# Shaping a minibinder against a bacterial lysozyme inhibitor

The target is the membrane-bound lysozyme inhibitor of c-type lysozyme from Rhodobacterales: MLKHICMAAATSFVALPALAQTCTFTTECYEAEACQDTSFSLTAALDDAKLVTDFGDLTVVGVKNDAPVTTVFATGEGAEYLLSRNAGTARFTAHSNDGPTSITYLGTCEGEF

The starting binder has 63 residues: QMDFRAILQGVKENLNLEEQYEYIRALRDYLQRDYGDDPGYRHIIRAPDLILGELARRIAAAA

The two are predicted to dock like this:
Amino acid sequence: MLKHICMAAATSFVALPALAQTCTFTTECYEAEACQDTSFSLTAALDDAKLVTDFGDLTVVGVKNDAPVTTVFATGEGAEYLLSRNAGTARFTAHSNDGPTSITYLGTCEGEF
Amino acid sequence: QMDFRAILQGVKENLNLEEQYEYIRALRDYLQRDYGDDPGYRHIIRAPDLILGELARRIAAAA
Repeated sequence: MLKHICMAAATSFVALPALAQTCTFTTECYEAEACQDTSFSLTAALDDAKLVTDFGDLTVVGVKNDAPVTTVFATGEGAEYLLSRNAGTARFTAHSNDGPTSITYLGTCEGEF
Repeated sequence: QMDFRAILQGVKENLNLEEQYEYIRALRDYLQRDYGDDPGYRHIIRAPDLILGELARRIAAAA
């Protein structure tokens, strides 16, 4: 709970906005349909093991760091998800639980490092 | 501006599974009808489909 200040409120916590990565996706590709314009954003709050979206918090269950690519594996809200980024370039894919169907989002992430 | 996250949370907290399904389905259908061509709403039309699929499975399992 952030308002309950950590017991070790030391300067070891760097006040960097970069710890909260924001990804914005402008292209959606659903199954065999032609890709379409979209406007979808999420925040990768990896310190809290969450991907924060406007339809719910998704639970991070794994992170693979294979420089220069980082891949986040998450679950929730009826699907499993992969968020991969290479520098600013990002891909976010939902694999439905009732499928098999998939939705791929293409875009960018800010807040590297 | 629509607060979709708050709507979904209220639905989950206050309705049983069948009521959740019907509410979210009706909301998705409304959004598709009136906002289906707006890129800003596309993801909140798609996300309900994932959620409805999960609810349908849970309703069937509870029957």

The site spans several target strands and their loops. Hydrophobic side chains such as Phe55 and Ile103 lie among acidic ones, including Glu28, Asp54, Asp57 and Glu77. The binder meets this surface with helix 1, helix 3 and the loop before helix 3.

All structures and outcomes here are computed, and none has been checked by experiment. Each design changes the template, meaning the best binder so far, and is compared with it.

## 1. What does Asp34→Glu do?

The design scores about level with the template, which stays. Position 34, in binder helix 2, makes no stable contact with the target as either residue, so the longer side chain simply carries the same charge outside the interface.

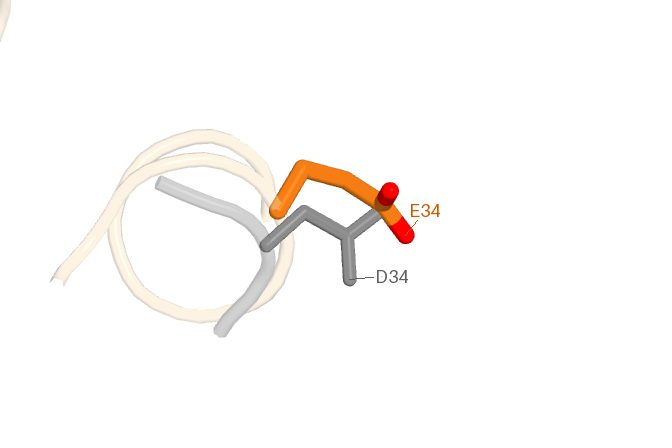
Asp34→Glu, with the old side chain gray and the new one orange; target residues, blue in close-ups, are too distant to appear here. The close-ups each come from a single predicted structure, whose polar contacts are dashed; some don't hold up in repeat predictions, and the text doesn't count them.

## 2. How does Arg57→Ser fare?

Computed binding holds steady, and the change is not kept. Arg57 in binder helix 3 rests against target Asn97 and Asp98, whereas the small serine only grazes Asp98. The long, positive side chain appears to contribute little here.

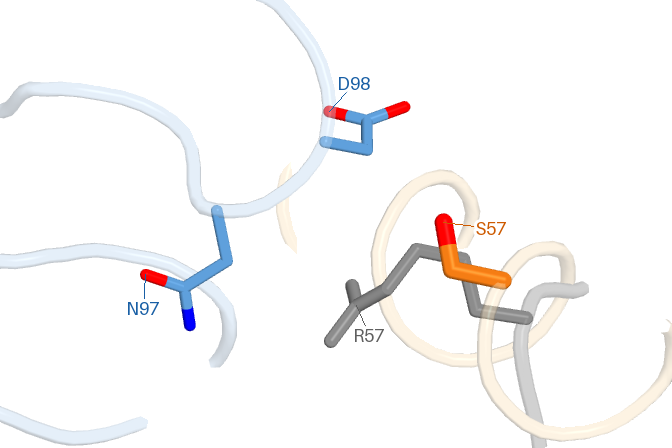
Arg57→Ser beside target Asn97 and Asp98.

## 3. What follows from Phe4→Tyr, Arg5→Asp and Arg42→Pro?

Predicted affinity falls sharply, and the binder cannot be placed reliably. In the template, Phe4 touches target Phe55, Arg5 forms a salt bridge with target Asp57, and Arg42 hydrogen-bonds to target Gln36.

Aspartate may be repelled by this acidic patch, proline cannot donate arginine's hydrogen bonds, and tyrosine adds a polar hydroxyl to a hydrophobic contact. Their separate effects are unknown.

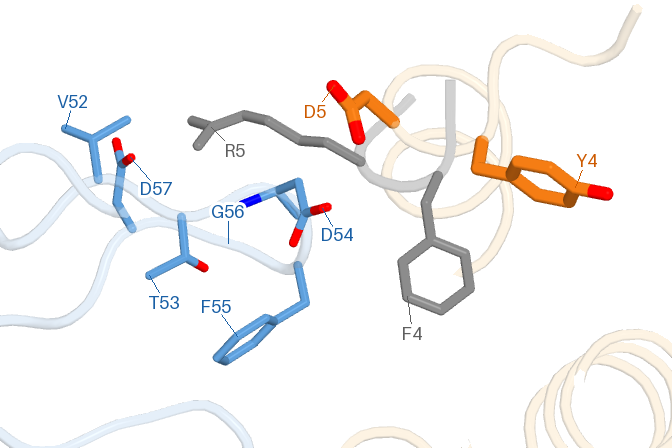
Phe4→Tyr and Arg5→Asp laid onto the template's pose, near target Asp54, Phe55 and Asp57.

## 4. What about Glu22→Asp, Leu31→Val and Glu54→Asp?

This design scores above the template and replaces it, carrying all three changes forward. Binder positions 22 and 31, in helix 2, have no lasting target contact before or after. In helix 3, the shorter Asp54 stays against target Gly78 and adds a hydrogen bond to target Asn97. That bond is a plausible contributor, though no single change can take the credit.

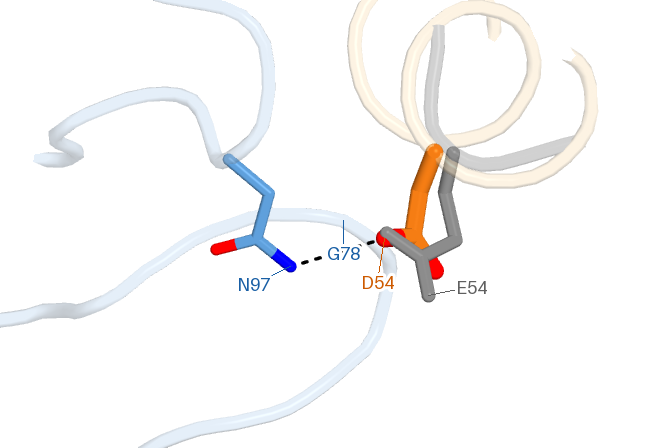
Binder Glu54→Asp beside target Gly78 and Asn97.

## 5. Does Met2→Ile make a difference?

Computed binding goes down. Neither side chain engages the target from this loop at the binder's N-terminus, so the contacts do not explain the loss.

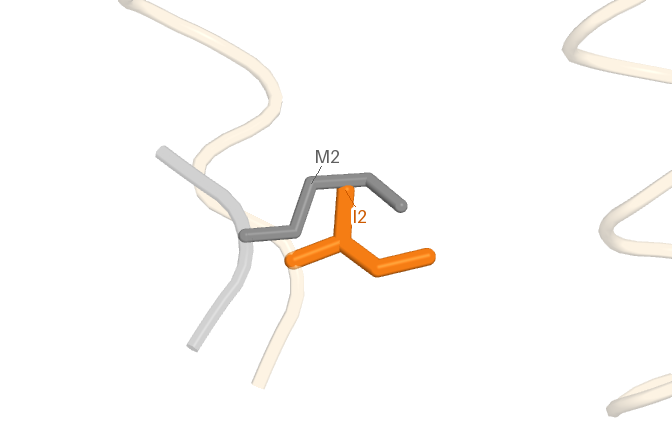
Met2→Ile, with no target residue near enough to draw.

## 6. How do Arg5→Val, Arg42→Asn and Leu50→Lys fare together?

They score far below the template, leaving no dependable binding pose. Valine cannot reproduce Arg5's salt bridge to target Asp57, and asparagine may be too short for Arg42's bonds to target Gln36 and the Asp37 backbone. Lysine introduces a charge where Leu50 nestles against target Ser96 and Ile103. Any of these could contribute.

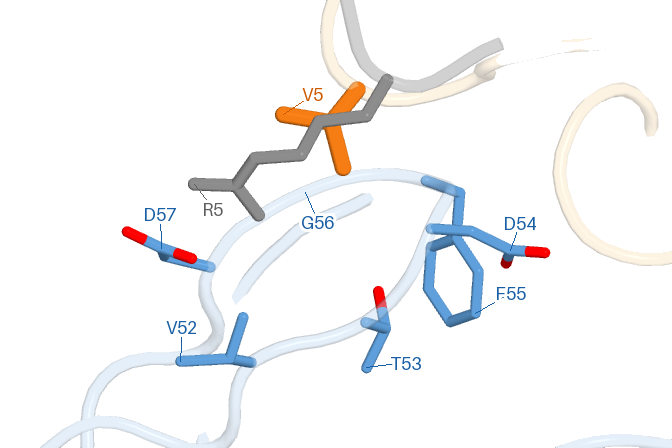
Arg5→Val laid onto the template's pose, near target Thr53, Asp54 and Asp57.

## 7. What happens with Arg5→Gln?

Predicted affinity falls, and the binder's placement becomes uncertain. Arg5, in binder helix 1, hydrogen-bonds to the backbone of target Thr53 and pairs with target Asp57. Glutamine can form hydrogen bonds but is neutral, which suggests that the positive charge matters.

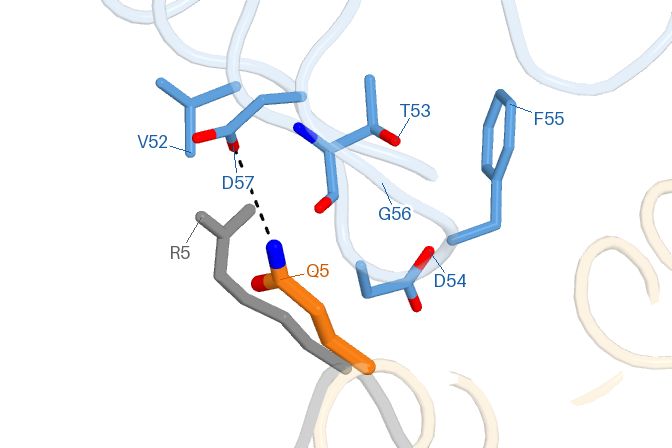
Arg5→Gln near target Thr53, Asp54 and Asp57.

## 8. Where does Pro39→Phe land?

It lands far below the template, with no trustworthy pose. Pro39 sits in the binder's loop against target Asp37 and Thr38, and its backbone bonds to that of target Ser39. Proline's rigid ring probably shapes the loop for this close approach, which a bulky phenylalanine could disturb.

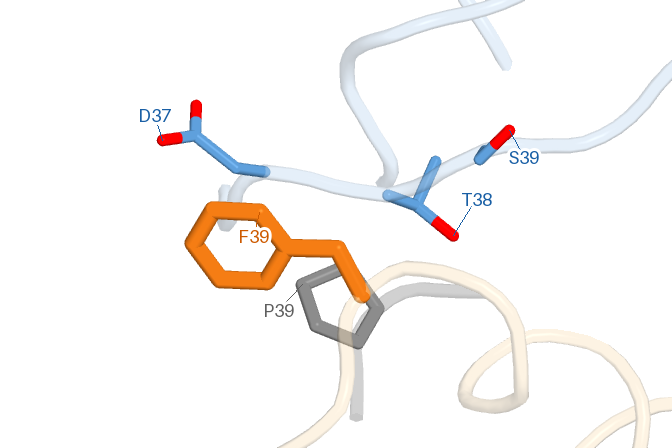
Pro39→Phe beside target Asp37, Thr38 and Ser39.

## 9. What happens with Arg5→Lys?

Predicted affinity rises, and Lys5 joins the template. It preserves the salt bridge with target Asp57 and the backbone bond with target Asp54, gives up the bond to target Thr53, and now lies against target Phe55 and Gly56. Nearby, binder His43 gains contact with target Phe55 but loses its bond to target Ser39.

Alongside the glutamine result, this suggests that charge is the main requirement, and that lysine's slimmer tip fits better.

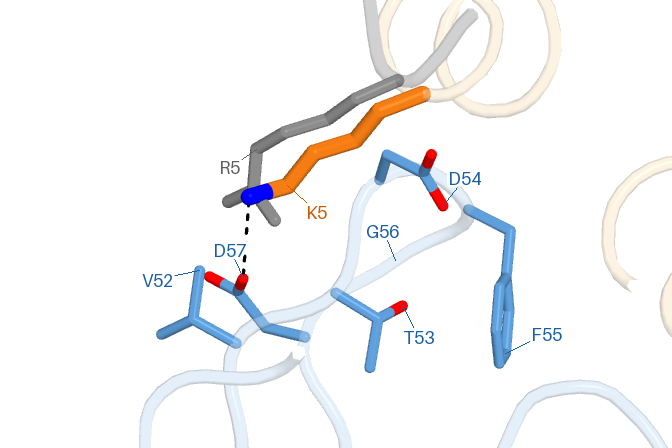
Arg5→Lys near target Phe55, Gly56 and Asp57.

## 10. What does His43→Arg do?

Computed binding drops steeply, and no reliable arrangement emerges. His43, in binder helix 3, fits against target Phe40 and Phe55 while hydrogen-bonding to target Asp54. Arginine is probably too long for a space that suits a compact polar ring, even with an acid nearby.

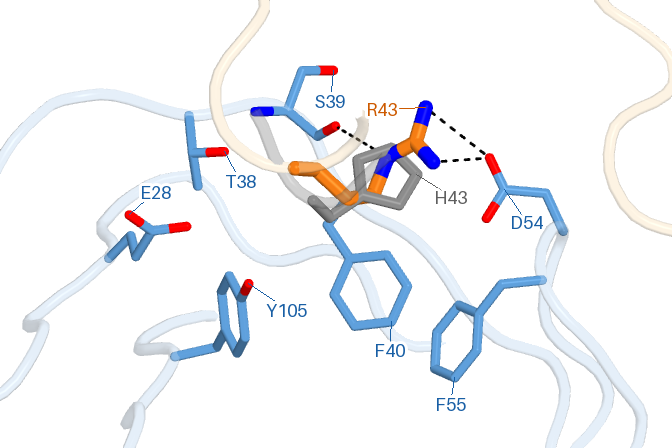
His43→Arg among target Phe40, Asp54, Phe55 and Tyr105.

## 11. How does Leu8→Phe compare?

The design scores below the template. Both residues reach target Phe55 from helix 1, but with the larger ring, binder Phe4 and Lys5 lose touch with it, and Lys5 loses its backbone bond to target Asp54. Although some new contacts form, the extra bulk seems to displace useful neighbors.

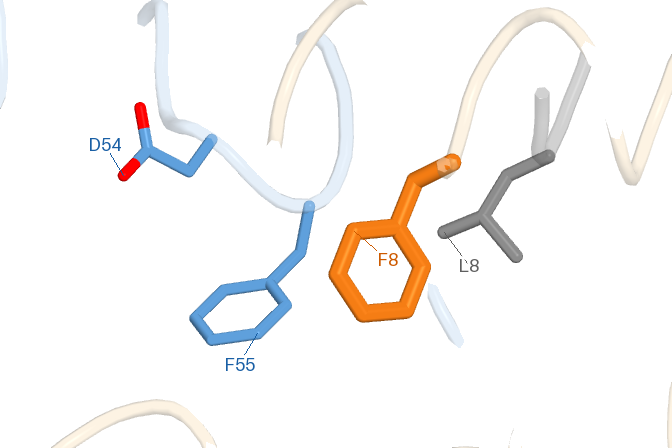
Leu8→Phe beside target Asp54 and Phe55.

## 12. Does Ala6→Gly make a difference?

Predicted affinity is essentially unchanged, so alanine stays. Neither residue has a persistent target contact from this spot in helix 1. Glycine tends to loosen helices, but no clear cost appears here.

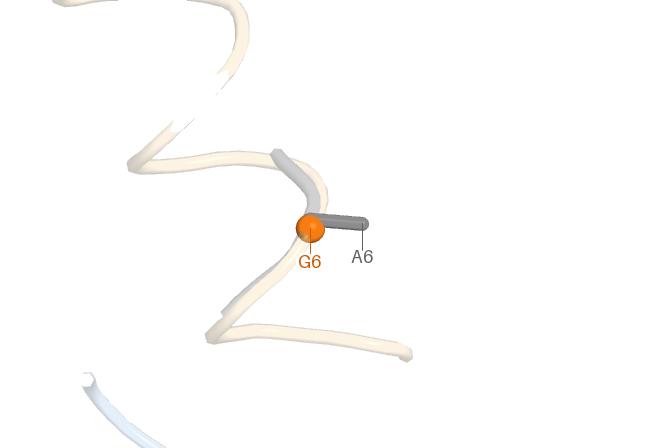
Ala6→Gly, with no target residue close enough to show.

## 13. What follows from Asp54→Asn?

Computed binding goes down a long way, and the pose is no longer dependable. Binder Asp54 touches target Gly78 and hydrogen-bonds to target Asn97. Asparagine is nearly the same size, so the likely issue is chemical: its neutral amide is a weaker hydrogen-bond acceptor than a carboxylate.

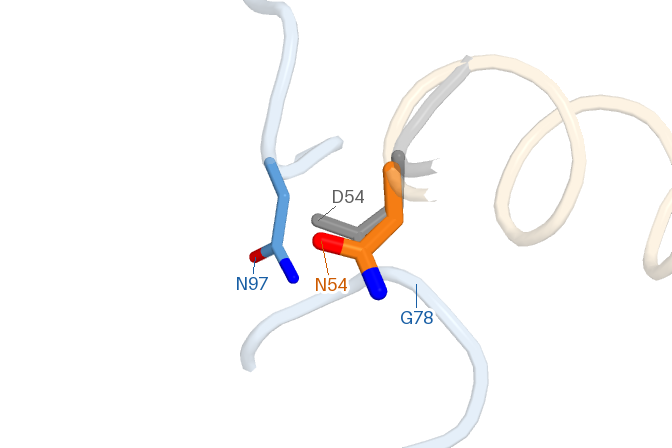
Binder Asp54→Asn laid onto the template's pose, beside target Gly78 and Asn97.

## 14. How does Lys12→Arg fare?

Predicted affinity falls. Either residue forms a salt bridge from helix 1 to target Glu77, so the contacts leave the preference for lysine unexplained. Preserving a charge does not guarantee an equivalent result.

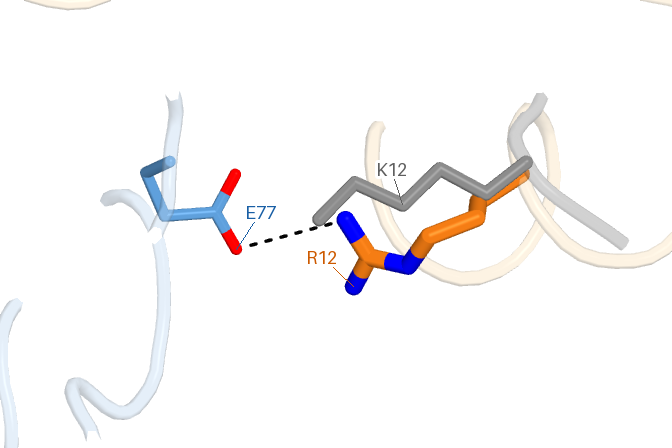
Lys12→Arg beside target Glu77.

## 15. What about Arg57→Phe?

It roughly ties with the template and is not adopted. Binder Arg57 by now only brushes target Asn97, while phenylalanine settles against target Asn97 and Asp98. Since serine also makes little difference, contact with this loop from position 57 seems to count for little.

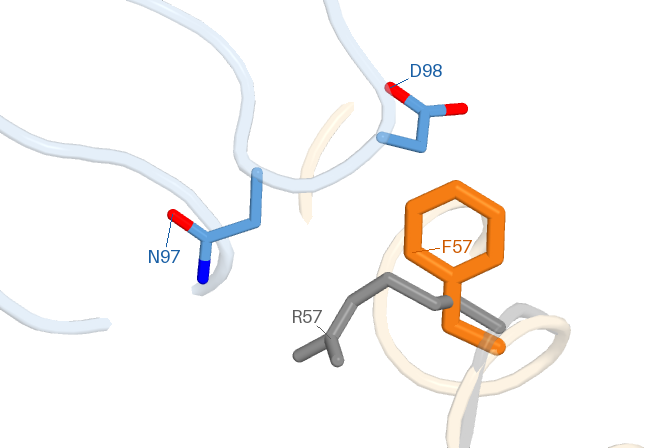
Arg57→Phe beside target Asn97 and Asp98.

## 16. Where does Pro48→Leu land?

It scores far above the template and takes its place. Neither residue contacts the target consistently, but the surrounding interface shifts: binder Ile44 now meets target Phe55 and binder Leu50 reaches target Ala79, while binder Phe4 leaves target Phe55.

Proline lacks the backbone hydrogen used in helical bonding. Replacing it may let helix 3 adopt a shape that sits better on the target.

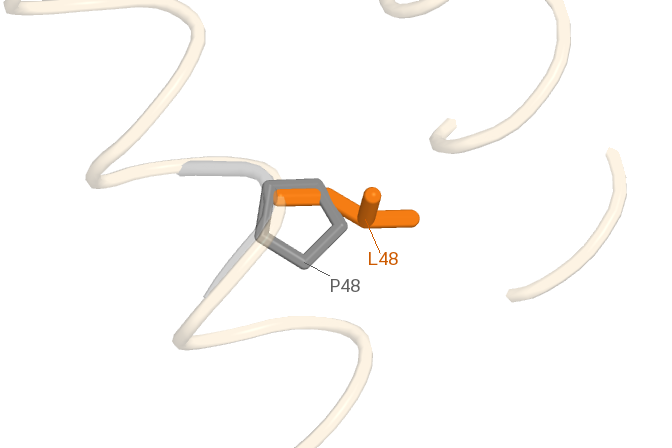
Pro48→Leu, with no target residue within drawing range.

## 17. What does Leu50→Phe do?

Computed binding stays about the same, and leucine remains. From helix 3, both side chains cover target Gly78, Ala79, Ser96 and Ile103, and the ring also reaches target Ala94. This largely nonpolar patch apparently has room for more bulk without rewarding it.

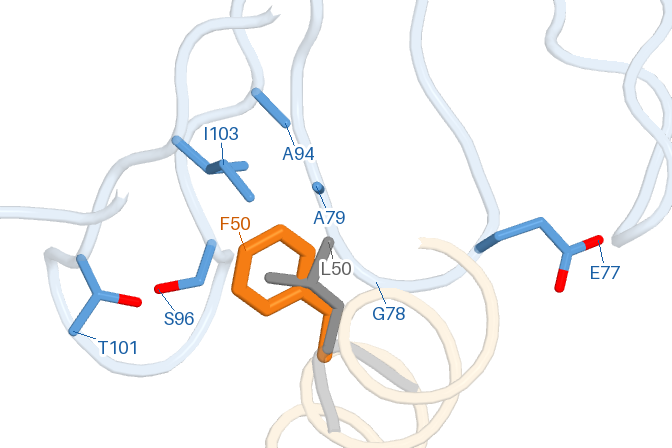
Leu50→Phe near target Ala79, Ala94, Ser96 and Ile103.

## 18. How does Asp54→Thr compare?

Predicted affinity falls by a wide margin. Binder Thr54 hydrogen-bonds to target Asp98 in place of aspartate's contacts with target Gly78 and Asn97, and binder Leu50 slips off target Ala79. As with asparagine, a neutral polar group seems a poor substitute for the carboxylate.

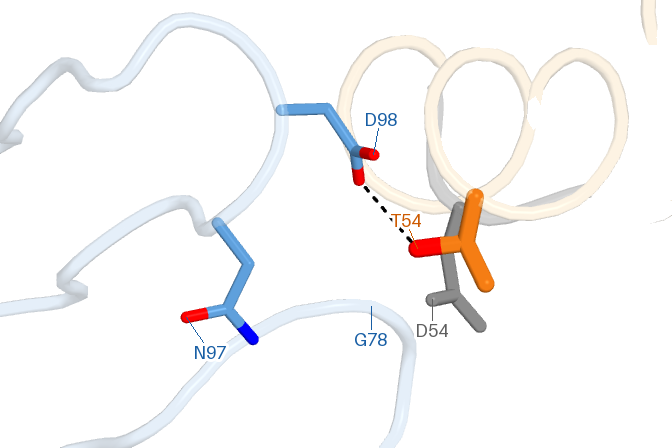
Binder Asp54→Thr near target Gly78, Asn97 and Asp98.

## What this target wants

The best binder is design 16, which scores far above the start and has a confidently predicted interface. It carries Arg5→Lys, Glu22→Asp, Leu31→Val, Pro48→Leu and Glu54→Asp.

Its sequence is: QMDFKAILQGVKENLNLEEQYDYIRALRDYVQRDYGDDPGYRHIIRALDLILGDLARRIAAAA

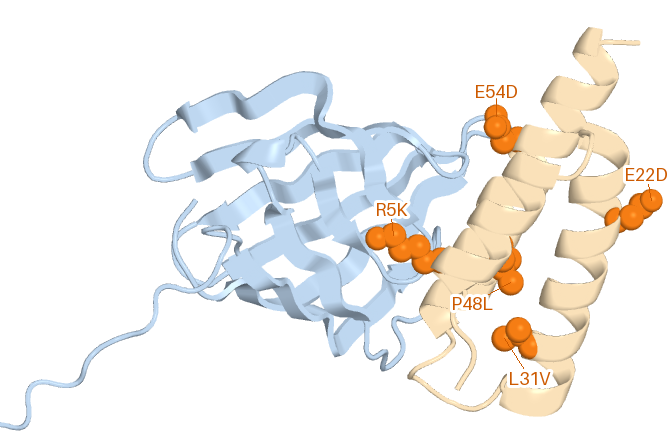
The final complex, with the target pale blue, the binder pale orange and the changed side chains as orange spheres.

The predictions favor hydrophobic packing flanked by well-placed charges. Binder Leu8, Ile44 and Ala47 gather around target Phe55, joined by the compact, hydrogen-bonding His43. Leucine or phenylalanine at binder position 50 covers the patch around target Ile103.

Lysines are preferred at binder positions 5 and 12, facing target Asp57 and Glu77. Binder Arg42 and Arg46 meet target Glu28, though neither is tested alone. The predictions also favor aspartate at binder position 54, proline in the loop at 39 and leucine in the helix at 48, while positions 6, 34 and 57 tolerate the changes tried.

They argue against removing the positive charge at binder position 5 or the negative charge at 54, and against adding bulk at 8, 39 or 43.